# Substitutions in a minibinder against an Enterococcus PTS EIIA protein

The binder covered a surface of the Enterococcus PTS EIIA type-2 domain-containing protein where a helix, neighbouring loops and a strand presented hydrophobic side chains among polar and charged ones. All structures and outcomes described here were computed rather than measured.

Target sequence: MDIGQLIDERFILFDEQIRTKEELFTQASVLFESSGVISNIKKYKNDLFRREKQTSTGIEDHFGIPHAKSKAVLRPAIAFVKSSPITDYQAIDGTAVTYSFVIAVPEKSTDDHLIILSNLARLLMHEGFRNAVKKAEDASDIINNIQSNQSEKREPV

Starting sequence of the 80-residue binder: MELSWEETERRMREAFRRLLRRLGFRPIGRDAIIREFEREFREVVGDPSESTLKPARFFFYADWIGATSREEIERELARQ

Backbone model:
Amino acid sequence: MDIGQLIDERFILFDEQIRTKEELFTQASVLFESSGVISNIKKYKNDLFRREKQTSTGIEDHFGIPHAKSKAVLRPAIAFVKSSPITDYQAIDGTAVTYSFVIAVPEKSTDDHLIILSNLARLLMHEGFRNAVKKAEDASDIINNIQSNQSEKREPV
Amino acid sequence: MELSWEETERRMREAFRRLLRRLGFRPIGRDAIIREFEREFREVVGDPSESTLKPARFFFYADWIGATSREEIERELARQ
């Protein structure tokens, strides 16, 4: 599944007013609903919180991948949000999540969300990609970084 | 030991399979599961460099938190 086909300029938000996990999940849900990805903001947001209560989805280096399978999701999509550091949302290295890839997956999709997460993790594991995301100033920077790295890229590692 | 990415991913998946067999799907907390993954990864790689261990840990954790059942993660780990 091609990560670049799941993200769209409408799903990309730079908003330093977002400072809490609640605000992050609300804004991501609004973006998805306004574009027809989800049918119900409250349902999808509740599913994100329920998933987050099981285990934090903050990974490392200020990055998070909040996600949920949800009956409210009509098609898979990824939102990117750059926020203020969210102190109630910490990665395993103790950093506050600031760069979130929010993942929506229909509940009846078999294995789609894990495939999406694995492919996104493959991008995020590289410091160069993470630094490019941190330096991004607008939606096109995010999309270009993802699309250029989604091509069949040969890595010597 | 410094590994290519393909080899790092393959060894990470092997370590993850060994971890599942020994500990099951969700027996312990976040910090403990990371420590157990690193132990298993060192068993399959020997002496991994930090530049090999860090991406393996990142990938492991992303897959761990993404899985909703043992069967789901076992299928992902079997993919080549």

The binder's third helix supplied much of the starting interface, supported by its other three helices. Each design was made from, and compared with, the parent sequence, meaning the best design up to that point.

## Leucine in place of Gly66

Leucine in place of Gly66 shifted predicted binding very unfavorably. The glycine, in the third helix, had made a backbone hydrogen bond to target His113. The variant could not be placed reliably on the target, possibly because a side chain crowded this close approach.

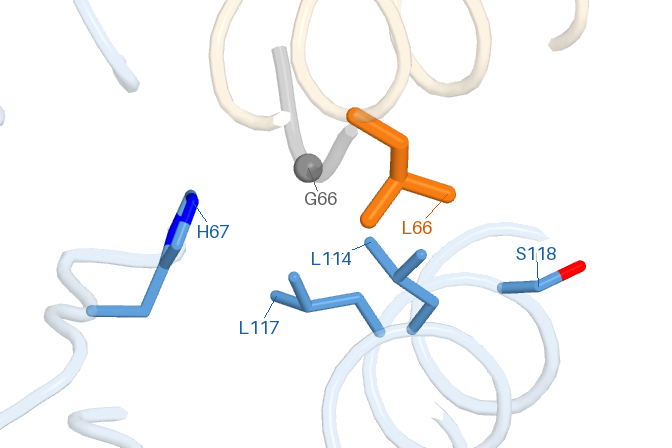
Leucine (orange) in place of Gly66 (gray), with target His67, Leu114, Leu117 and Ser118 in blue. Each close-up shows one of several predicted models, with close polar atoms joined by dashes; some don't hold up in repeat predictions, and the text doesn't count them.

## Histidine in place of Tyr61

Histidine in place of Tyr61 produced much looser modelled binding. From the third helix, tyrosine had rested against target Ile59 and Ile92 and hydrogen-bonded to the backbone of target Ser56. No dependable arrangement emerged for histidine, whose shorter, more polar side chain probably could not serve both roles.

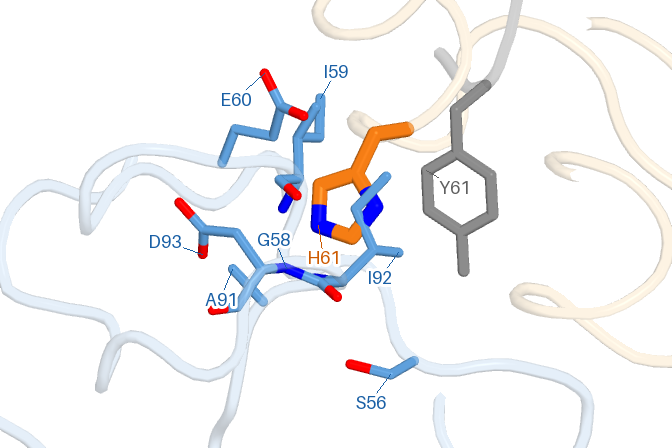
Histidine in place of Tyr61, overlaid on the parent's pose, with target Ser56, Ile59 and Ile92.

## Leucine in place of Ala62

According to the structural model, leucine in place of Ala62 decreased binding. This third-helix alanine had only grazed target Ile59, Ile65 and Ala121. The variant's placement was uncertain, but the space may have been too small for leucine.

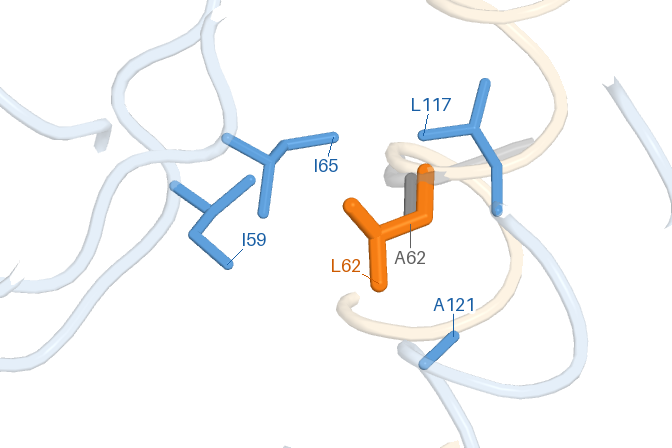
Leucine in place of Ala62, with target Ile59, Ile65, Leu117 and Ala121.

## Histidine, lysine and glutamate in place of Ser4, Phe58 and Asp63

With histidine in place of Ser4, lysine in place of Phe58 and glutamate in place of Asp63, binding was expected to weaken greatly. Ser4, in a loop, had made no lasting contact. In the third helix, Phe58 had covered target Ile59, Glu60, Leu124 and Met125, while Asp63 had engaged target Leu114 and Ser118. No reliable complex emerged. Burying lysine's charge was a plausible cost, although no substitution was isolated.

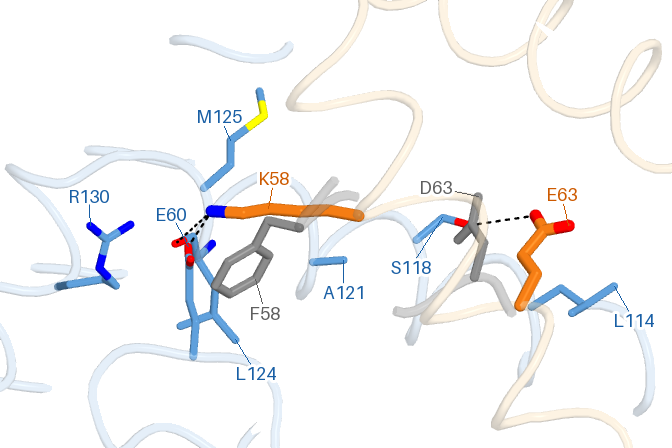
Lysine and glutamate in place of Phe58 and Asp63, with target Leu114, Ser118, Leu124 and Met125.

## Leucine in place of Phe59

The binder received leucine in place of Phe59, and a large enhancement of predicted binding followed. Both side chains reached from the third helix to target Ala121 and Arg122, but leucine exchanged target Ser118 for Met125. Its compact, branched shape may have fitted the target helix better than a flat ring. This design became the parent sequence.

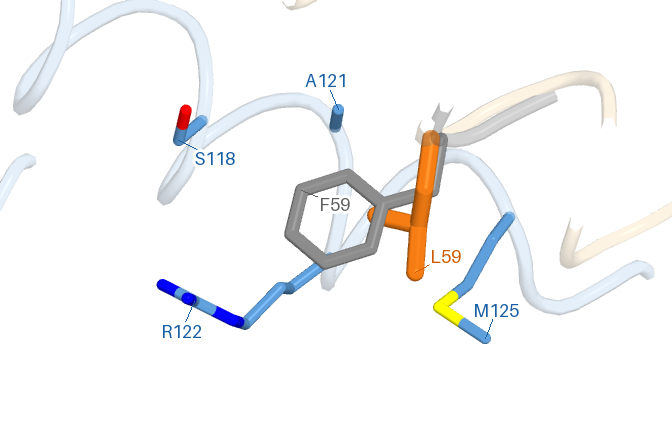
Leucine in place of Phe59, with target Ser118, Ala121, Arg122 and Met125.

## Isoleucine in place of Glu72

The computed effect of isoleucine in place of Glu72 was a large reduction in binding. The fourth-helix glutamate had leaned on target Leu114, whereas isoleucine held no consistent contact. Binder Asp63, Ile65 and Glu76 also lost interactions with target Ser118, Thr55 and Leu114, respectively, suggesting a wider disturbance.

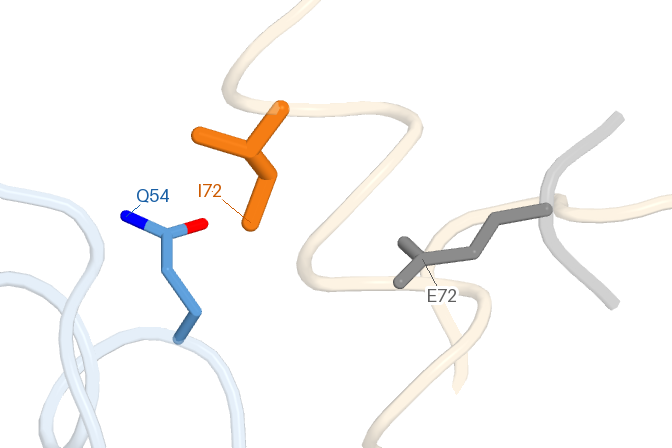
Isoleucine in place of Glu72, with the parent overlaid on the new pose and target Gln54 shown.

## Isoleucine, lysine and asparagine in place of Arg30, Asp63 and Gly66

Isoleucine in place of Arg30, lysine in place of Asp63 and asparagine in place of Gly66 moved predicted binding sharply downward. Arg30, in the second helix, had hydrogen-bonded to the target's loops, Asp63 to target Ser118, and Gly66 to target His113. The variant had no trustworthy placement, and the loss could not be assigned to one substitution.

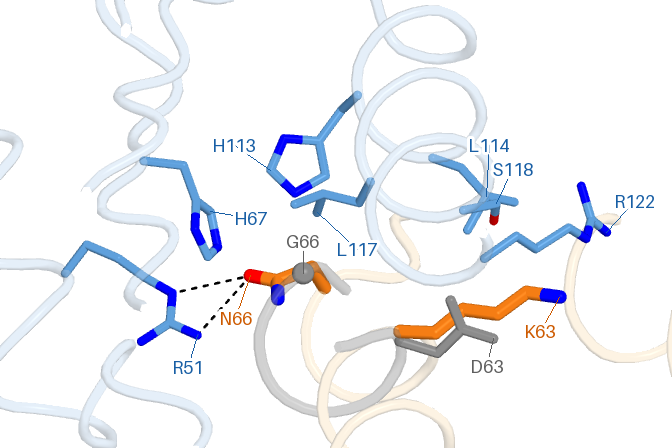
Asparagine and lysine in place of Gly66 and Asp63, with target His113, Leu114 and Ser118.

## Leucine in place of Asp63

Compared with the parent sequence, leucine in place of Asp63 gave much tighter modelled binding. Aspartate had touched target Leu114 and hydrogen-bonded to Ser118, while leucine packed against both. Nonpolar packing probably suited this site better than a partly buried charge. Binder Trp5 lost contact with target Met125. Leu63 was carried forward.

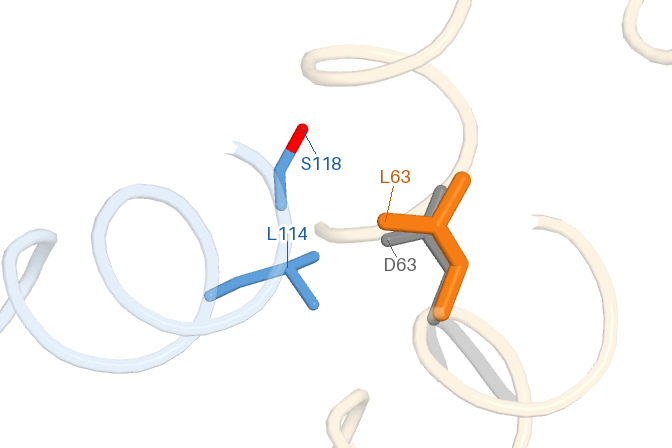
Leucine in place of Asp63, with target Leu114 and Ser118.

## Glutamate in place of Arg57

In the model, glutamate in place of Arg57 decreased binding. The third-helix arginine had formed a salt bridge with target Glu60 and lain against target Ile92. Glutamate did neither and was probably repelled by that acidic residue. New packing of binder Trp5 on target Arg122 and Met125 did not compensate.

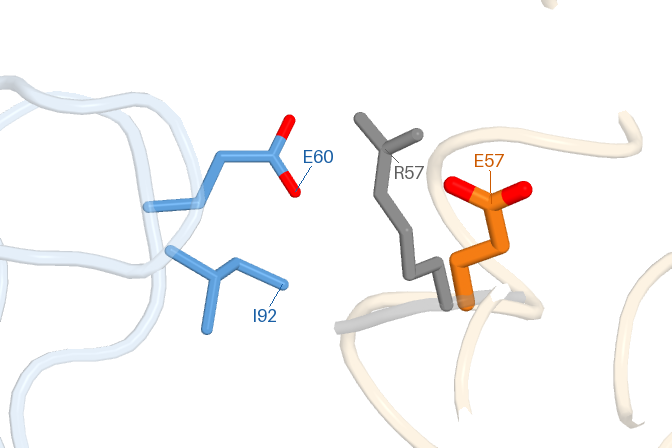
Glutamate in place of Arg57, with target Glu60 and Ile92.

## Valine in place of Trp5

With valine in place of Trp5, binding was expected to stay about the same. Either first-helix side chain contacted target His126, so the large ring appeared dispensable. The parent sequence was retained.

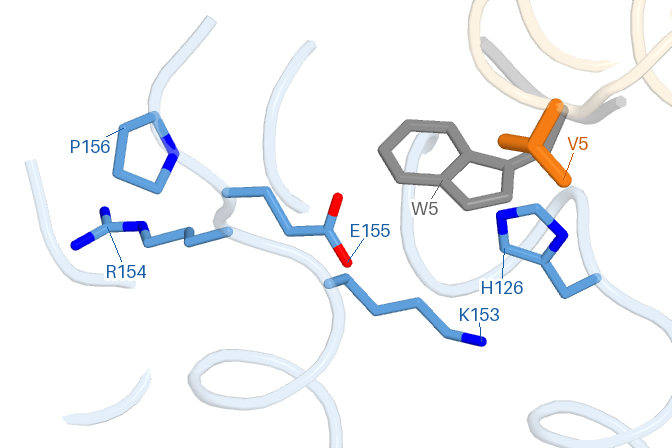
Valine in place of Trp5, with target His126 and Lys153 through Pro156.

## Leucine in place of Phe58

Leucine was introduced in place of Phe58, with no net effect on predicted binding. It kept the packing on target Ile59, Leu124 and Met125 and traded Glu60 for Ala121. Hydrophobic character therefore seemed more important than aromaticity. The substitution was not kept.

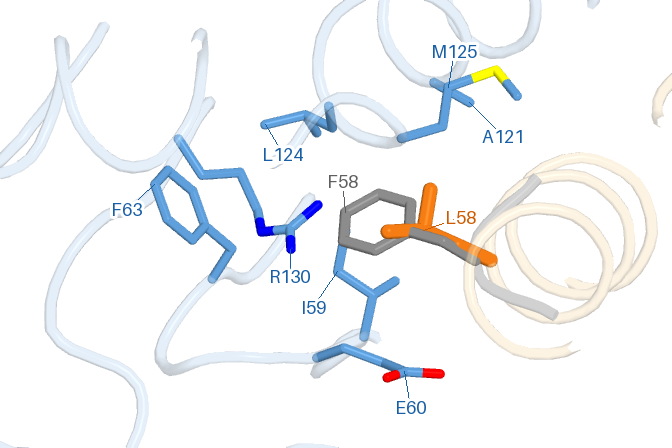
Leucine in place of Phe58, with target Ile59, Ala121, Leu124 and Met125.

## Valine in place of Arg30

The effect of valine in place of Arg30 on computed binding was roughly neutral. Hydrogen bonds to target Ser56 and the Gln90 backbone disappeared, while packing on target Ile92 remained. Those bonds may have offered little advantage over bonds to water. Arg30 stayed in the parent sequence.

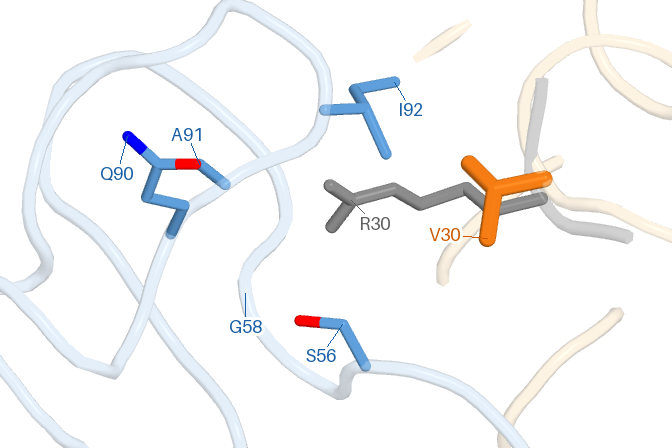
Valine in place of Arg30, with target Ser56, Gln90 and Ile92.

## Glutamine, glutamate and arginine in place of Glu9, Pro55 and Tyr61

Glutamine in place of Glu9, glutamate in place of Pro55 and arginine in place of Tyr61 shifted modelled binding very unfavorably. In the first helix, Gln9 made a hydrogen bond to target Arg122 instead of a salt bridge. Glu55, in the third, still touched target Met125. Arg61 gained a salt bridge with target Glu60 but lost the backbone bond to target Ser56. Losing tyrosine plausibly contributed, given the histidine result, but the effects were not separated.

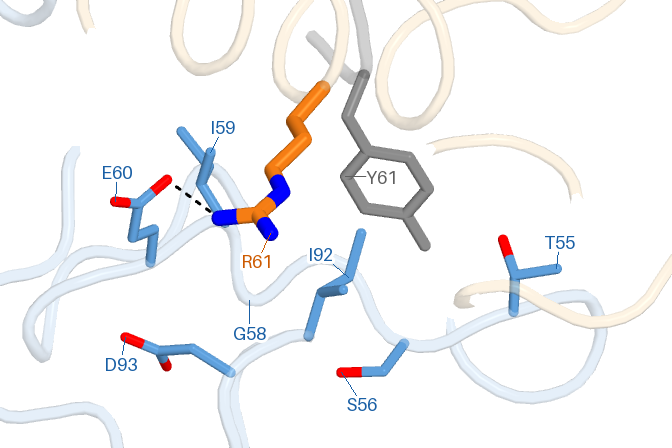
Arginine in place of Tyr61, with target Ser56, Ile59, Glu60 and Ile92.

## Phenylalanine in place of Trp5

Phenylalanine in place of Trp5 produced essentially equivalent predicted binding. Like tryptophan and valine, it rested on target His126, which suggested tolerance for nonpolar side chains of different sizes. The parent sequence was unchanged.

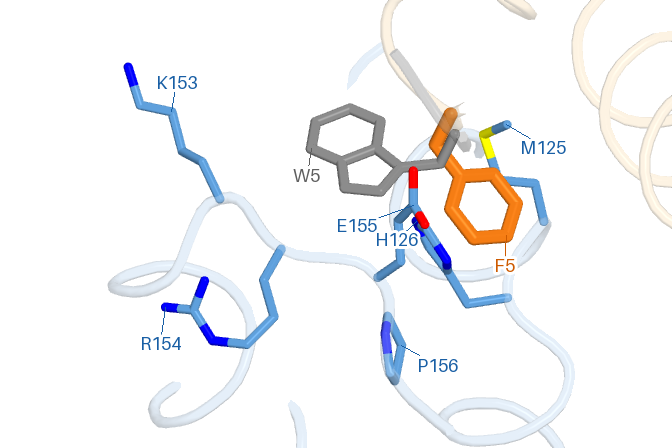
Phenylalanine in place of Trp5, with target Met125 and His126.

## Valine, glutamine and isoleucine in place of Trp5, Pro55 and Phe58

According to the model, valine in place of Trp5, glutamine in place of Pro55 and isoleucine in place of Phe58 increased binding. Val5 reached target Met125 as well as His126, and Gln55 preserved proline's contact with that methionine. Ile58 added target Ala121 to the former ring's contacts. Binder Thr8 also met target Met125, while binder Leu59 left target Ala121.

Closer packing around the methionine may explain the gain. Valine alone had been neutral and the others were not tested singly, so credit went to the combination, which was carried forward.

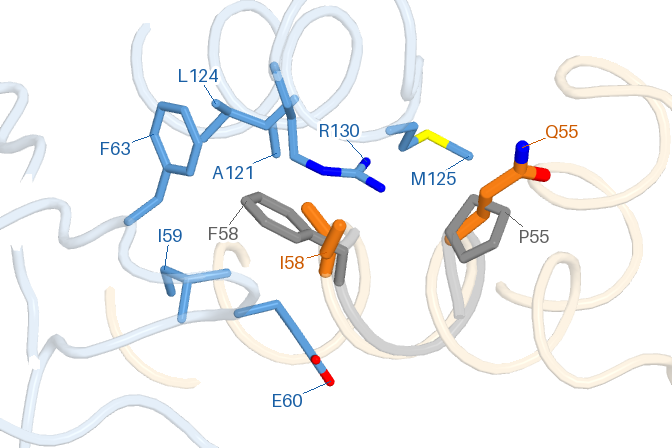
Isoleucine and glutamine in place of Phe58 and Pro55, with target Ile59, Ala121, Leu124 and Met125.

## Histidine, glycine and threonine in place of Arg30, Ile34 and Glu72

With histidine in place of Arg30, glycine in place of Ile34 and threonine in place of Glu72, binding was predicted to weaken. His30 touched target Ser56 and Ile92 without arginine's hydrogen bonds, and Gly34 gave up the packing on target Ile92. Thr72 lost a hydrogen bond to target His113 and only brushed Leu114. Glycine may also have destabilized the second helix, but individual contributions remained unresolved.

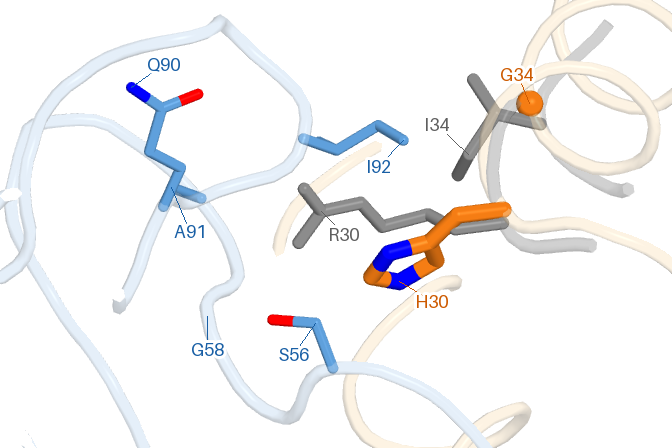
Histidine and glycine in place of Arg30 and Ile34, with target Ser56, Gln90 and Ile92.

## Leucine in place of Ala62 in a later parent sequence

The binder again received leucine in place of Ala62, and predicted binding was impaired. Alanine had made only glancing contacts, whereas leucine packed against target Ile59, Ile65 and Ala121. However, binder Glu9, Lys54 and Ile65 lost packing on target Arg122, Glu60 and Ile65, respectively. The added bulk may have displaced other parts of the interface.

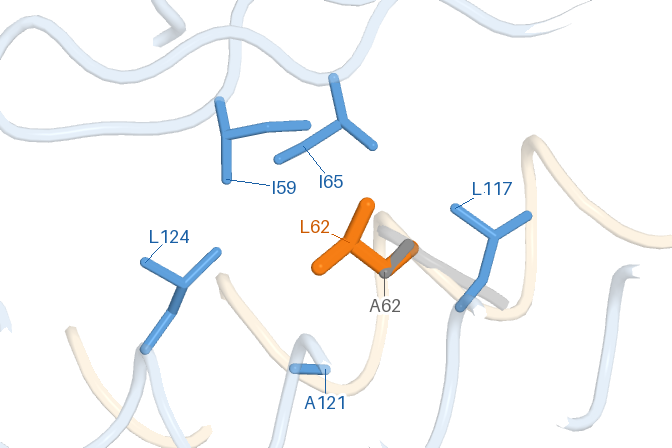
Leucine in place of Ala62, with target Ile59, Ile65, Ala121 and Leu124.

## Serine, tyrosine and phenylalanine in place of Val5, Gly66 and Arg79

The effect of serine in place of Val5, tyrosine in place of Gly66 and phenylalanine in place of Arg79 was a large reduction in computed binding. Ser5 scarcely reached target Met125 and His126, and Phe79, in the fourth helix, lost arginine's contact with target Ile115. Tyr66 bonded to the backbone of target His113 and packed broadly, including on target His67, Leu114 and Leu117, yet binder Ala67 left target Leu114. Crowding would fit the earlier losses at Gly66, although tyrosine was not tested alone.

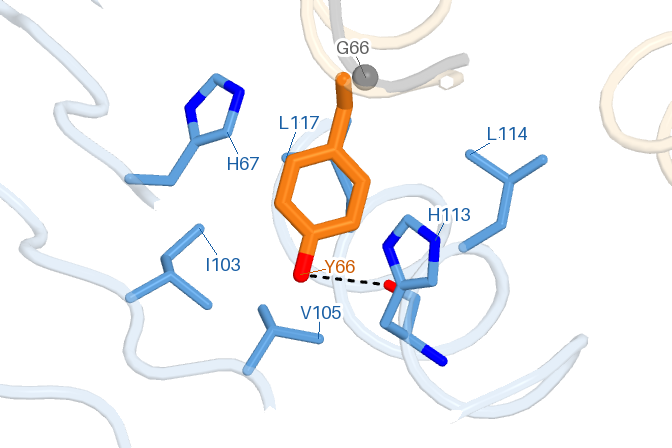
Tyrosine in place of Gly66, with target His67, His113, Leu114 and Leu117.

## The final design and the target's preferences

The best design combined Val5, Gln55, Ile58, Leu59 and Leu63. Its predicted binding was far better than that of the starting sequence, and its interface was modelled with confidence.

Final sequence: MELSVEETERRMREAFRRLLRRLGFRPIGRDAIIREFEREFREVVGDPSESTLKQARILFYALWIGATSREEIERELARQ

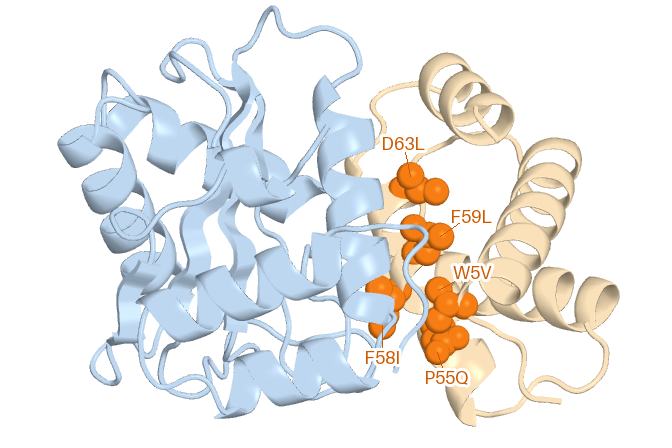
The final complex, with the target pale blue, the binder pale orange and side chains differing from the start as orange spheres.

The predictions favored an interface carried by the binder's third helix, with aliphatic side chains along the target helix: Leu63 on target Leu114 and Ser118, Leu59 on target Met125, and Ile58 on the patch around target Leu124, which also accepted phenylalanine or leucine. They also favored keeping Tyr61 for combined packing and hydrogen bonding, a positive Arg57 opposite target Glu60, Glu72 beside target His113 and Leu114, and the small Ala62 and Gly66. Binder Ile65 made backbone bonds to target Arg51 and His67 but was never varied, while binder positions 5 and 30 tolerated valine.

The changes to avoid, by these predictions, were added bulk at binder positions 62 and 66, charge reversal at 57, and loss of Tyr61 or Glu72. Charge at position 58 also looked unfavorable, although it was tested only in combination.